# Side-chain replacements in an antibody Fv against a GIY-YIG nuclease family protein

The site on this Bacteroidota GIY-YIG nuclease family protein posed a mixed chemical problem: basic and acidic residues lay among hydrophobic side chains and exposed loop backbone. A binder had to cover the nonpolar surface while giving nearby polar groups suitable partners. All structures and binding effects described here were computed, not measured.

Target: MNRTHKYFTYIITTRNIKLLYVGVTSNLKQRLIEHVTGKRGGYTQRYQCHYLLYFEEFKYIDKAIKREKELKGWSKKKKFALIQTKNPQLKFLNDEILSQ

Starting Fv: VH: QVQLVQSGGEVKKPGASVKVSCKASGYIDDNNHYSWVRQAPGQGLEWMGWINENIDLFNYEQKFQGRVTMTTDTSTGTAYMELRSLTSDDTAVYYCARRENDVRTFITRYGMDVWGQGTTVTVSS VL: DIQLTQSPDSLAVSLGERATINCKSSQSLLNTLVNRYYLAWYQQKPGQPPKLLIYWASTRASGVPDRFSGSGSGTDFTLTISSLQAEDVAVYYCQQTVSLNSTFGGGTKVDIK

Folding the sequences together gives this model.
Amino acid sequence: MNRTHKYFTYIITTRNIKLLYVGVTSNLKQRLIEHVTGKRGGYTQRYQCHYLLYFEEFKYIDKAIKREKELKGWSKKKKFALIQTKNPQLKFLNDEILSQ
Amino acid sequence: QVQLVQSGGEVKKPGASVKVSCKASGYIDDNNHYSWVRQAPGQGLEWMGWINENIDLFNYEQKFQGRVTMTTDTSTGTAYMELRSLTSDDTAVYYCARRENDVRTFITRYGMDVWGQGTTVTVSS
Amino acid sequence: DIQLTQSPDSLAVSLGERATINCKSSQSLLNTLVNRYYLAWYQQKPGQPPKLLIYWASTRASGVPDRFSGSGSGTDFTLTISSLQAEDVAVYYCQQTVSLNSTFGGGTKVDIK
């Protein structure tokens, strides 16, 4: 396999933008479909947490995992500050990703 | 189908305050992301700011900083905009608007496609 | 803040003919996270709130007739009404939502010639 593989650290939320979940995936589009359909189960299914607010792309999975762990340790306020650097109006980005 | 119903028109004197309400009808939901826009007579649309109180995020346009307070009440599905220290320049129709989040199709919509009917505020001495 | 300049201020067009409205921004309206232009178009008829026509520069909102189309990129955007109908008499506004402070264009009044 070559170095064109990509990994994503992403932040999803509830419809009312109250809860945040940080995850890692190699396929952001497929992962968003799984969250919406409830196939992942657990926390994100229980709280209907599938609205994408933010993501970062990495060439190497260990960097994506390191970033995930870092972001999970941040306060909600700090996460929103990061999100707003690239998504100032907190738009749900699902359609942009799913339409690619 | 959600409709936004705003409070009735008001006449105010300079220096007073006004608080406009914006109530979601149809289904009460937990959508807490509201924008406020105003339009002076014969003028264009002017964006005032937005709020999501669930996460203590407010963004007010600079000219309204210190004079505006936006709030929501999720138990009643109502958003509020209070504008203080009114002048005649604040005479306008005030609109609330929000994004509709339709999860039935697993696709979220964009743009402000749900608007209130507007509330006329007249400031005269 | 990002300034939006619409042109013309007003436009008179014969029924069935094309109306073209321009919106120019002081900065790119590209959201670099998702590579979309965050420009919307609204229609406002007298005594009514604005109605969303177009988002992402070129995507029609639900229920908007095919005669309305949006185009453009970067800083230059266009709303086109391919065959003007009587019910299209209104003021049209562009709006950007790429930055924290949203802004509207000054509006373009469309009348029948």

HC and LC mark the binder's heavy and light chains, each numbered sequentially, and unprefixed residues belong to the target. Each trial was compared with the parent, the best design up to that point.

## Trial 1: LC Y38W

The predicted grip of the LC Y38W variant tightened, and it became the parent. In CDR-L1, tryptophan preserved tyrosine's contact with Lys91 and hydrogen bond to Glu96, and also lay against Leu93 and Glu96. The broader ring probably covered this patch better, although HC Arg99 and HC Tyr110 lost some hydrogen bonding.

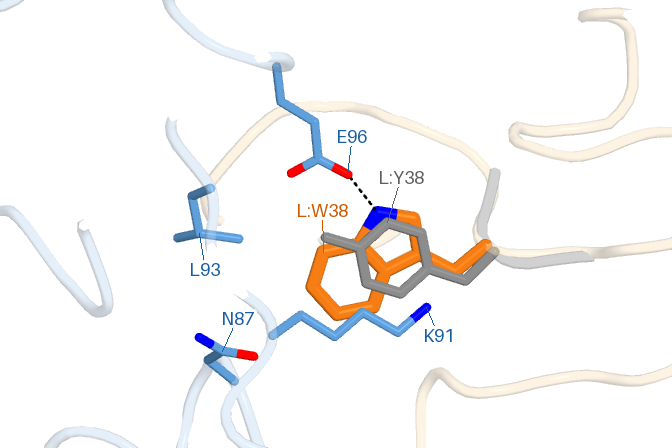
LC Y38W is shown with the old side chain gray, the new one orange, and target Asn87, Lys91, Leu93 and Glu96 blue. Each close-up shows one of several predicted models, with close polar atoms joined by dashes; only those that persist from model to model count as bonds in the text.

## Trial 2: LC L100Y

The computed effect of LC L100Y was essentially null, so the parent stayed. This CDR-L3 position kept touching Pro88 and reached Gln84 but lost a backbone hydrogen bond to Gln89, possibly an even exchange.

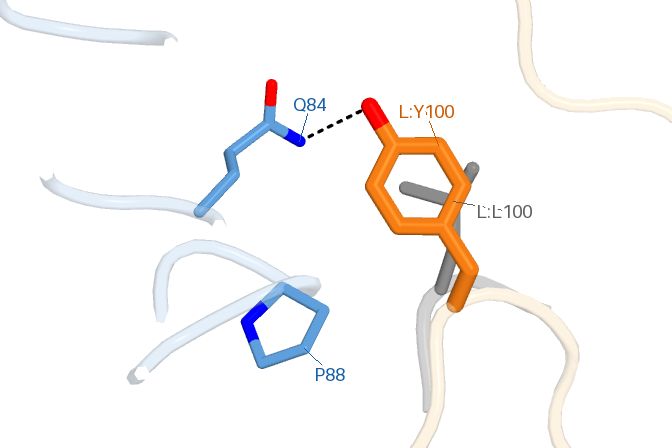
LC L100Y is shown beside Gln84 and Pro88.

## Trial 3: HC I55V and LC W38Y/L100P

HC I55V with LC W38Y/L100P was expected to leave the Fv less able to bind. Valine added contact with Ile17 in CDR-H2, but tyrosine gave up Leu93. Proline, which has no amide hydrogen, lost the backbone bond to Gln89. Either loss could have contributed.

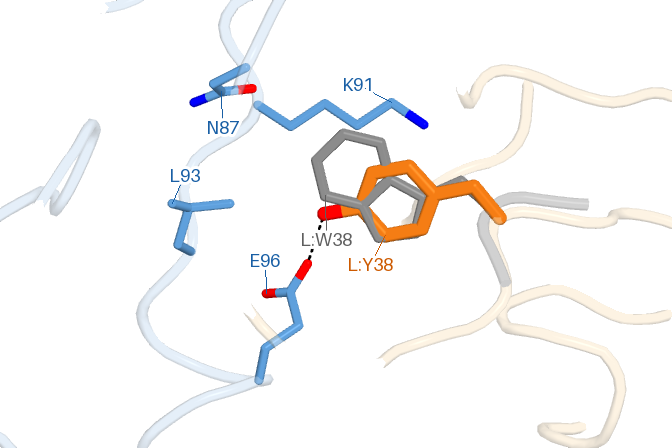
LC W38Y is shown with Lys91, Leu93 and Glu96.

## Trial 4: HC N101P/F106H and LC T97S

The modelled grip tightened with HC N101P/F106H and LC T97S, and all were carried forward. In CDR-H3, proline rested against Arg15 and Tyr51 whereas asparagine had met Phe92, and histidine lost phenylalanine's contact with Leu98. Serine kept threonine's hydrogen bond to Lys91 without its packing, and LC Ser102 gained a bond to Gln89. Proline may have stiffened the loop, but its contribution was not isolated.

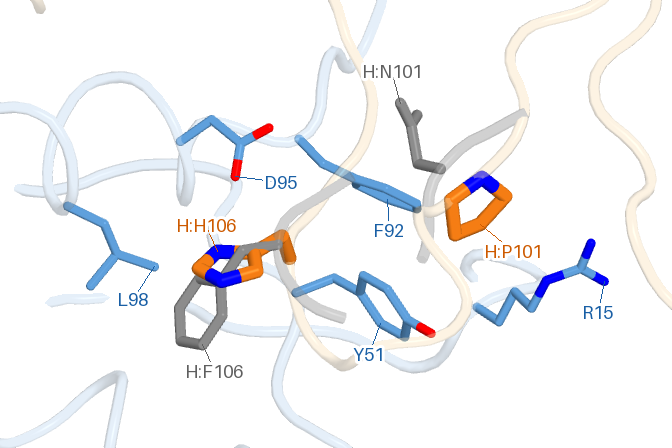
HC N101P/F106H is shown with Arg15, Tyr51, Phe92 and Leu98.

## Trial 5: HC I107S/D113G

The predicted effect of HC I107S/D113G was unfavorable. Serine lost isoleucine's packing against Asn94 and Asp95, while HC position 113 had no lasting target contact in either form. HC Asp30 and HC Pro101 also lost interactions with Arg15, suggesting a wider loop shift.

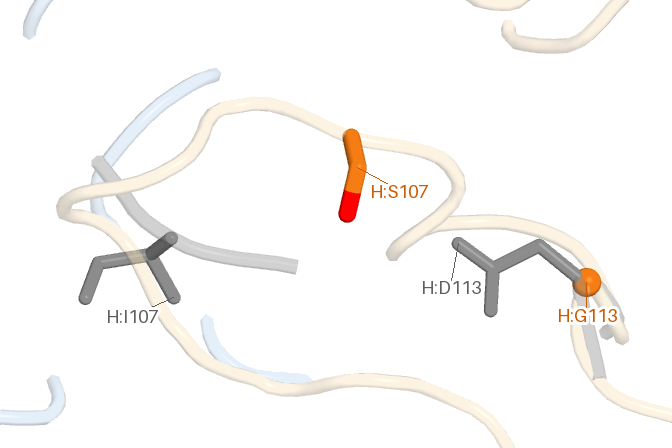
HC I107S/D113G is shown with the old binder overlaid on the new pose and no target residue near enough to draw.

## Trial 6: LC N31M

LC N31M was expected to leave the binder less able to hold its target. Asparagine had hydrogen-bonded to the Lys86 backbone, whereas methionine merely leaned on Asn87. Nonpolar contact was apparently a poor substitute for that bond.

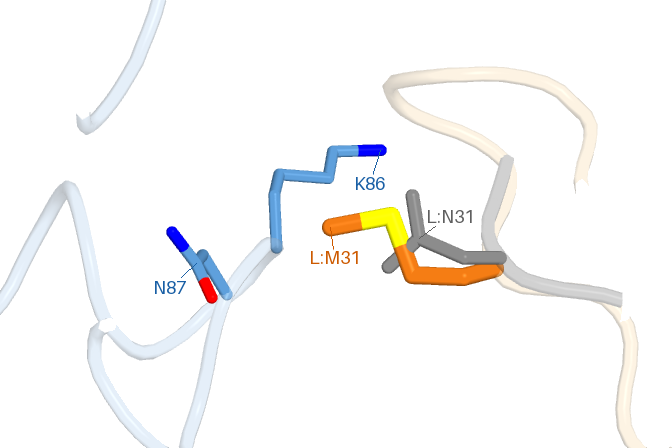
LC N31M is shown beside Lys86 and Asn87.

## Trial 7: HC T108I and LC W38F

The computed grip loosened greatly with HC T108I and LC W38F. Isoleucine exchanged Phe92 for Val36, His50, Tyr51 and Asn94, with a backbone bond to Asp95. Phenylalanine, lacking a ring donor, lost the Glu96 hydrogen bond as well as Leu93 contact. The new contacts evidently did not compensate, though neither replacement was tested alone.

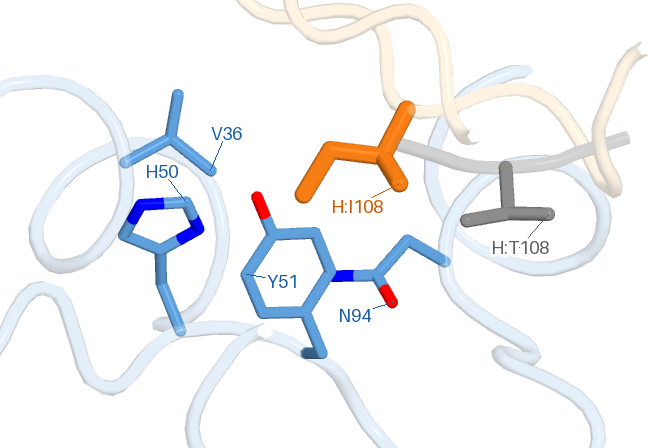
HC T108I is shown near Val36, His50, Tyr51 and Asn94, with the old binder overlaid on the new pose.

## Trial 8: HC H106R and LC N31D

The modelled effect of HC H106R with LC N31D was strongly unfavorable. Arginine only grazed Asp95, where histidine had had no steady partner. Aspartate lost the Lys86 backbone bond, as methionine had, consistent with a need for asparagine's amide donor. Nearby, LC Val34 lost Phe55 and LC Arg36 lost Ser99.

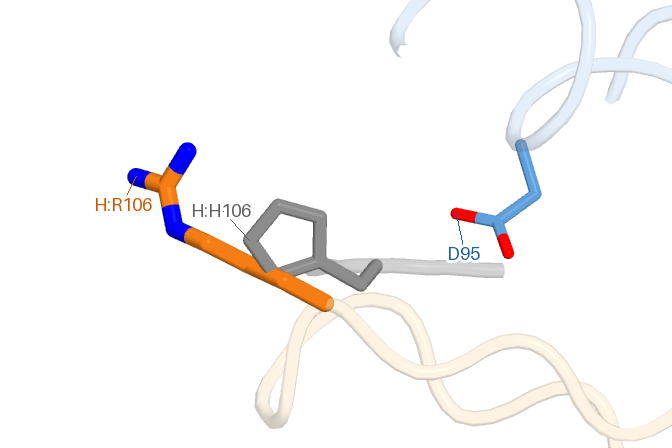
HC H106R is shown beside Asp95.

## Trial 9: HC Y110D and LC L100K

HC Y110D with LC L100K was predicted to leave the Fv better able to bind, and this variant became the parent. Tyrosine's extensive contacts with Lys91, Phe92, Leu93 and Glu96 gave way to an aspartate salt bridge with Lys91. Lysine only brushed Pro88, against which leucine had packed. Charge pairing may have helped because HC Arg99 also lay near Lys91, but the replacements were not separated.

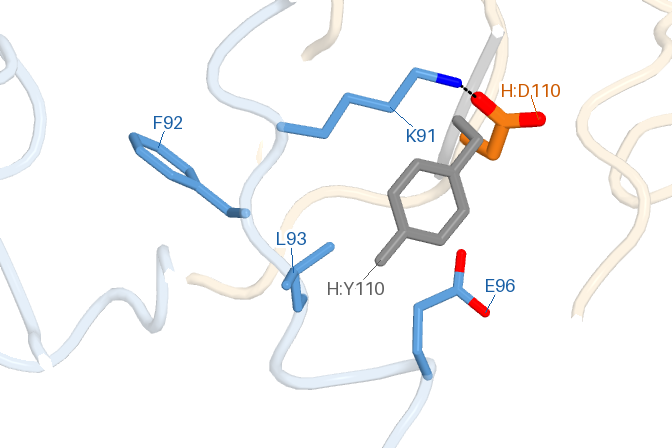
HC Y110D is shown with Lys91, Phe92, Leu93 and Glu96.

## Trial 10: HC D30E/T105N and LC W56Y

The predicted grip loosened sharply with HC D30E/T105N and LC W56Y. The longer acid in CDR-H1 lost its salt bridge to Arg15, and the smaller ring in CDR-L2 kept Glu96 but lost Asp95. Asparagine gained a hydrogen bond to Tyr51, apparently too little to offset these losses and disturbed contacts at HC His33.

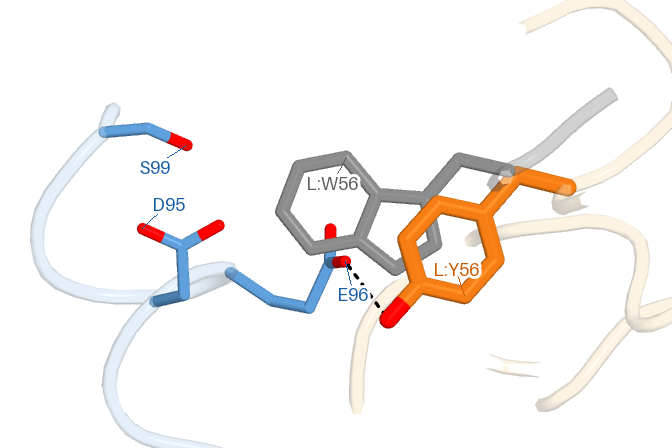
LC W56Y is shown with Asp95, Glu96 and Ser99.

## Trial 11: HC H106F/D110Y and LC W38Y

The computed effect of HC H106F/D110Y with LC W38Y, all reversions, was unfavorable. Phenylalanine met Val36 and Leu98 instead of His50 and Tyr51. HC Tyr110 regained hydrogen bonds at the expense of the Lys91 salt bridge, and LC Tyr38 missed Leu93. LC Arg36 also lost its bridge to Glu96, so poorer charge pairing was one plausible cause.

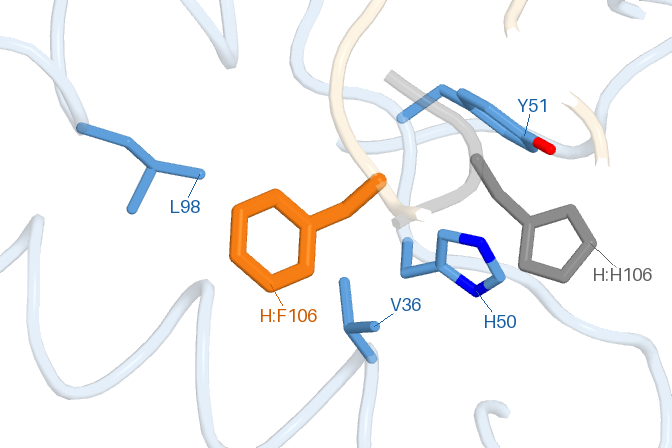
HC H106F is shown among Val36, His50, Tyr51 and Leu98.

## Trial 12: HC H33Y and LC W38Y

HC H33Y with LC W38Y was expected to leave the Fv much less able to bind. Histidine had nestled against Ile17 and Leu90 and bonded to the Gln89 backbone, whereas tyrosine, perhaps too bulky, only skimmed Gln89. LC Tyr38 lost both Leu93 and the Glu96 bond.

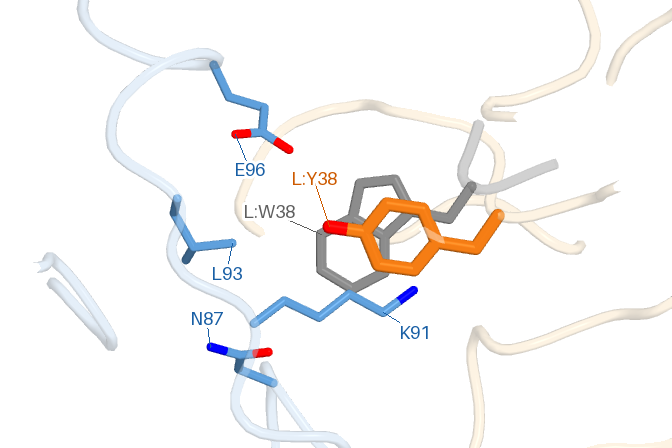
LC W38Y is shown near Asn87, Lys91, Leu93 and Glu96.

## Trial 13: LC S97N

The modelled grip of the LC S97N variant loosened greatly. Asparagine touched Gln89 instead of hydrogen-bonding to Lys91, and more distant interactions disappeared, including the bridge from HC Glu100 to Arg15. Serine and threonine had both bonded to Lys91, suggesting that a compact hydroxyl suited this position.

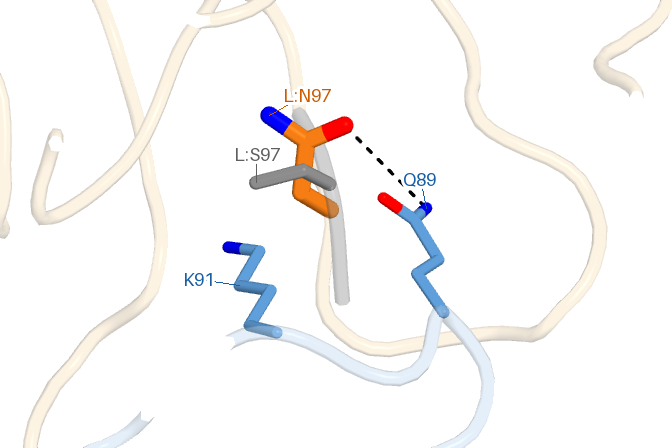
LC S97N is shown beside Gln89 and Lys91.

## Trial 14: HC I107V

The predicted effect of HC I107V was unfavorable. Valine retained Asp95 but no longer reached Asn94, and HC Asp30 lost its bridge to Arg15. Together with the serine variant, this suggested that isoleucine's full length mattered.

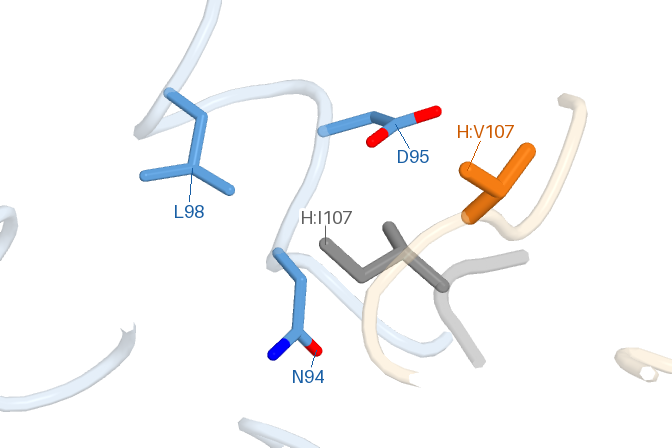
HC I107V is shown with Asn94, Asp95 and Leu98.

## Trial 15: HC E100D

HC E100D was expected to leave the Fv about as able to bind, and was not adopted. Both acids formed a salt bridge with Arg15, so length seemed unimportant here.

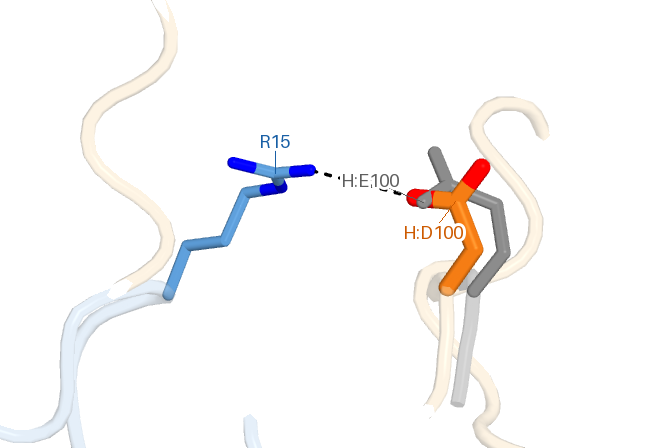
HC E100D is shown beside Arg15.

## Trial 16: LC W38Y/N101S

The computed grip of the LC W38Y/N101S variant loosened. Serine, like asparagine, scarcely met Gln89. Tyrosine kept the Glu96 bond but lost Leu93, and LC Arg36 lost its salt bridge to Glu96, making the smaller ring the likelier cause.

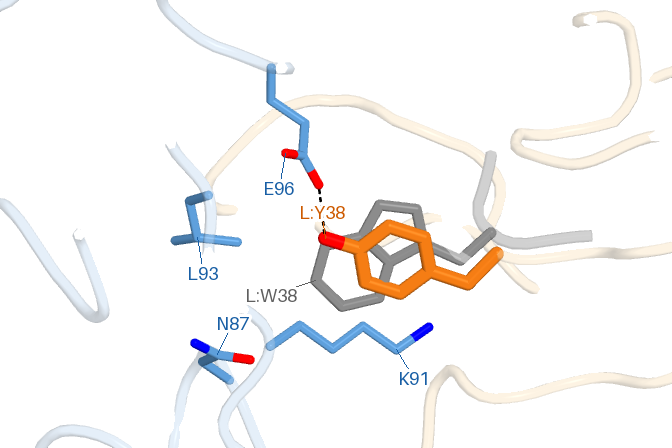
LC W38Y is shown alongside Lys91, Leu93 and Glu96.

## Trial 17: HC I55V/H106G/R109L

The modelled effect of HC I55V/H106G/R109L was unfavorable. Valine kept Phe80 and added Ile17, but glycine surrendered histidine's packing against His50 and Tyr51, and leucine could not replace arginine's salt bridge to Asp95. HC Asp29 also lost its bridge to Arg15. No single cause could be assigned.

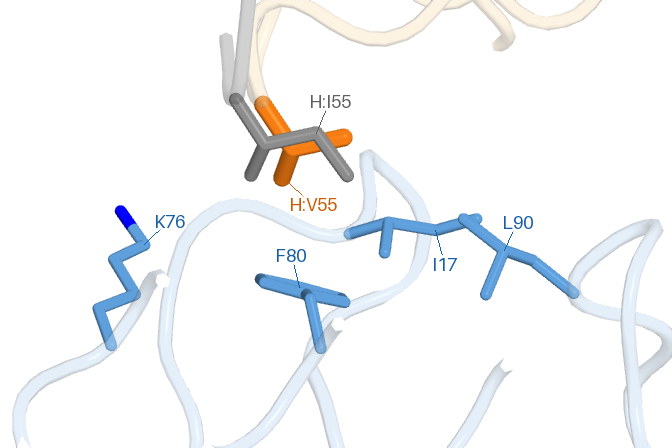
HC I55V is shown with Ile17, Lys76, Phe80 and Leu90.

## Final design: HC N101P/F106H/Y110D and LC Y38W/T97S/L100K

The trial 9 variant was the best overall. It was predicted to bind far better than the starting Fv, with a confidently modelled interface.

Final Fv: VH: QVQLVQSGGEVKKPGASVKVSCKASGYIDDNNHYSWVRQAPGQGLEWMGWINENIDLFNYEQKFQGRVTMTTDTSTGTAYMELRSLTSDDTAVYYCARREPDVRTHITRDGMDVWGQGTTVTVSS VL: DIQLTQSPDSLAVSLGERATINCKSSQSLLNTLVNRYWLAWYQQKPGQPPKLLIYWASTRASGVPDRFSGSGSGTDFTLTISSLQAEDVAVYYCQQSVSKNSTFGGGTKVDIK

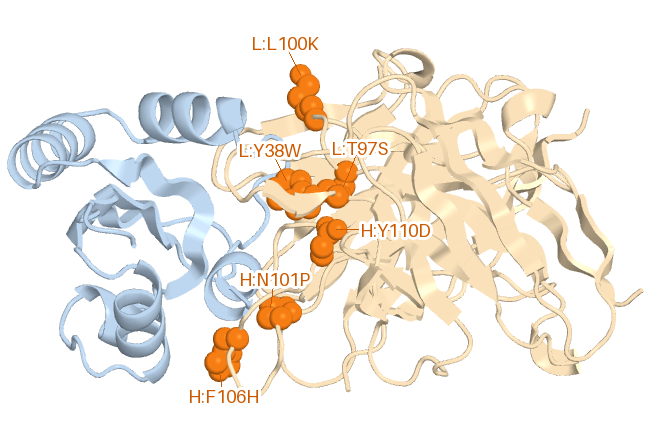
The final complex is shown with the target pale blue, the binder pale orange and the replaced side chains as orange spheres.

## What the predictions favored

The predictions favored surrounding Lys91 with complementary groups: tryptophan at LC 38, which also reached Leu93 and Glu96, a small hydroxyl at LC 97 and, less certainly, aspartate at HC 110. Acids at HC 29, 30 and 100 paired with Arg15, while arginines at HC 109 and LC 36 paired with Asp95 and Glu96, respectively. Single replacements supported asparagine at LC 31 for backbone bonding and isoleucine at HC 107 for packing. Support for HC His33, HC Pro101 and LC Trp56 came only from combined replacements.

The models tolerated tyrosine at LC 100 and a shorter acid at HC 100. They disfavored smaller side chains at LC 38 or HC 107, and trading the hydrogen bonds at LC 31 or LC 97 for packing alone.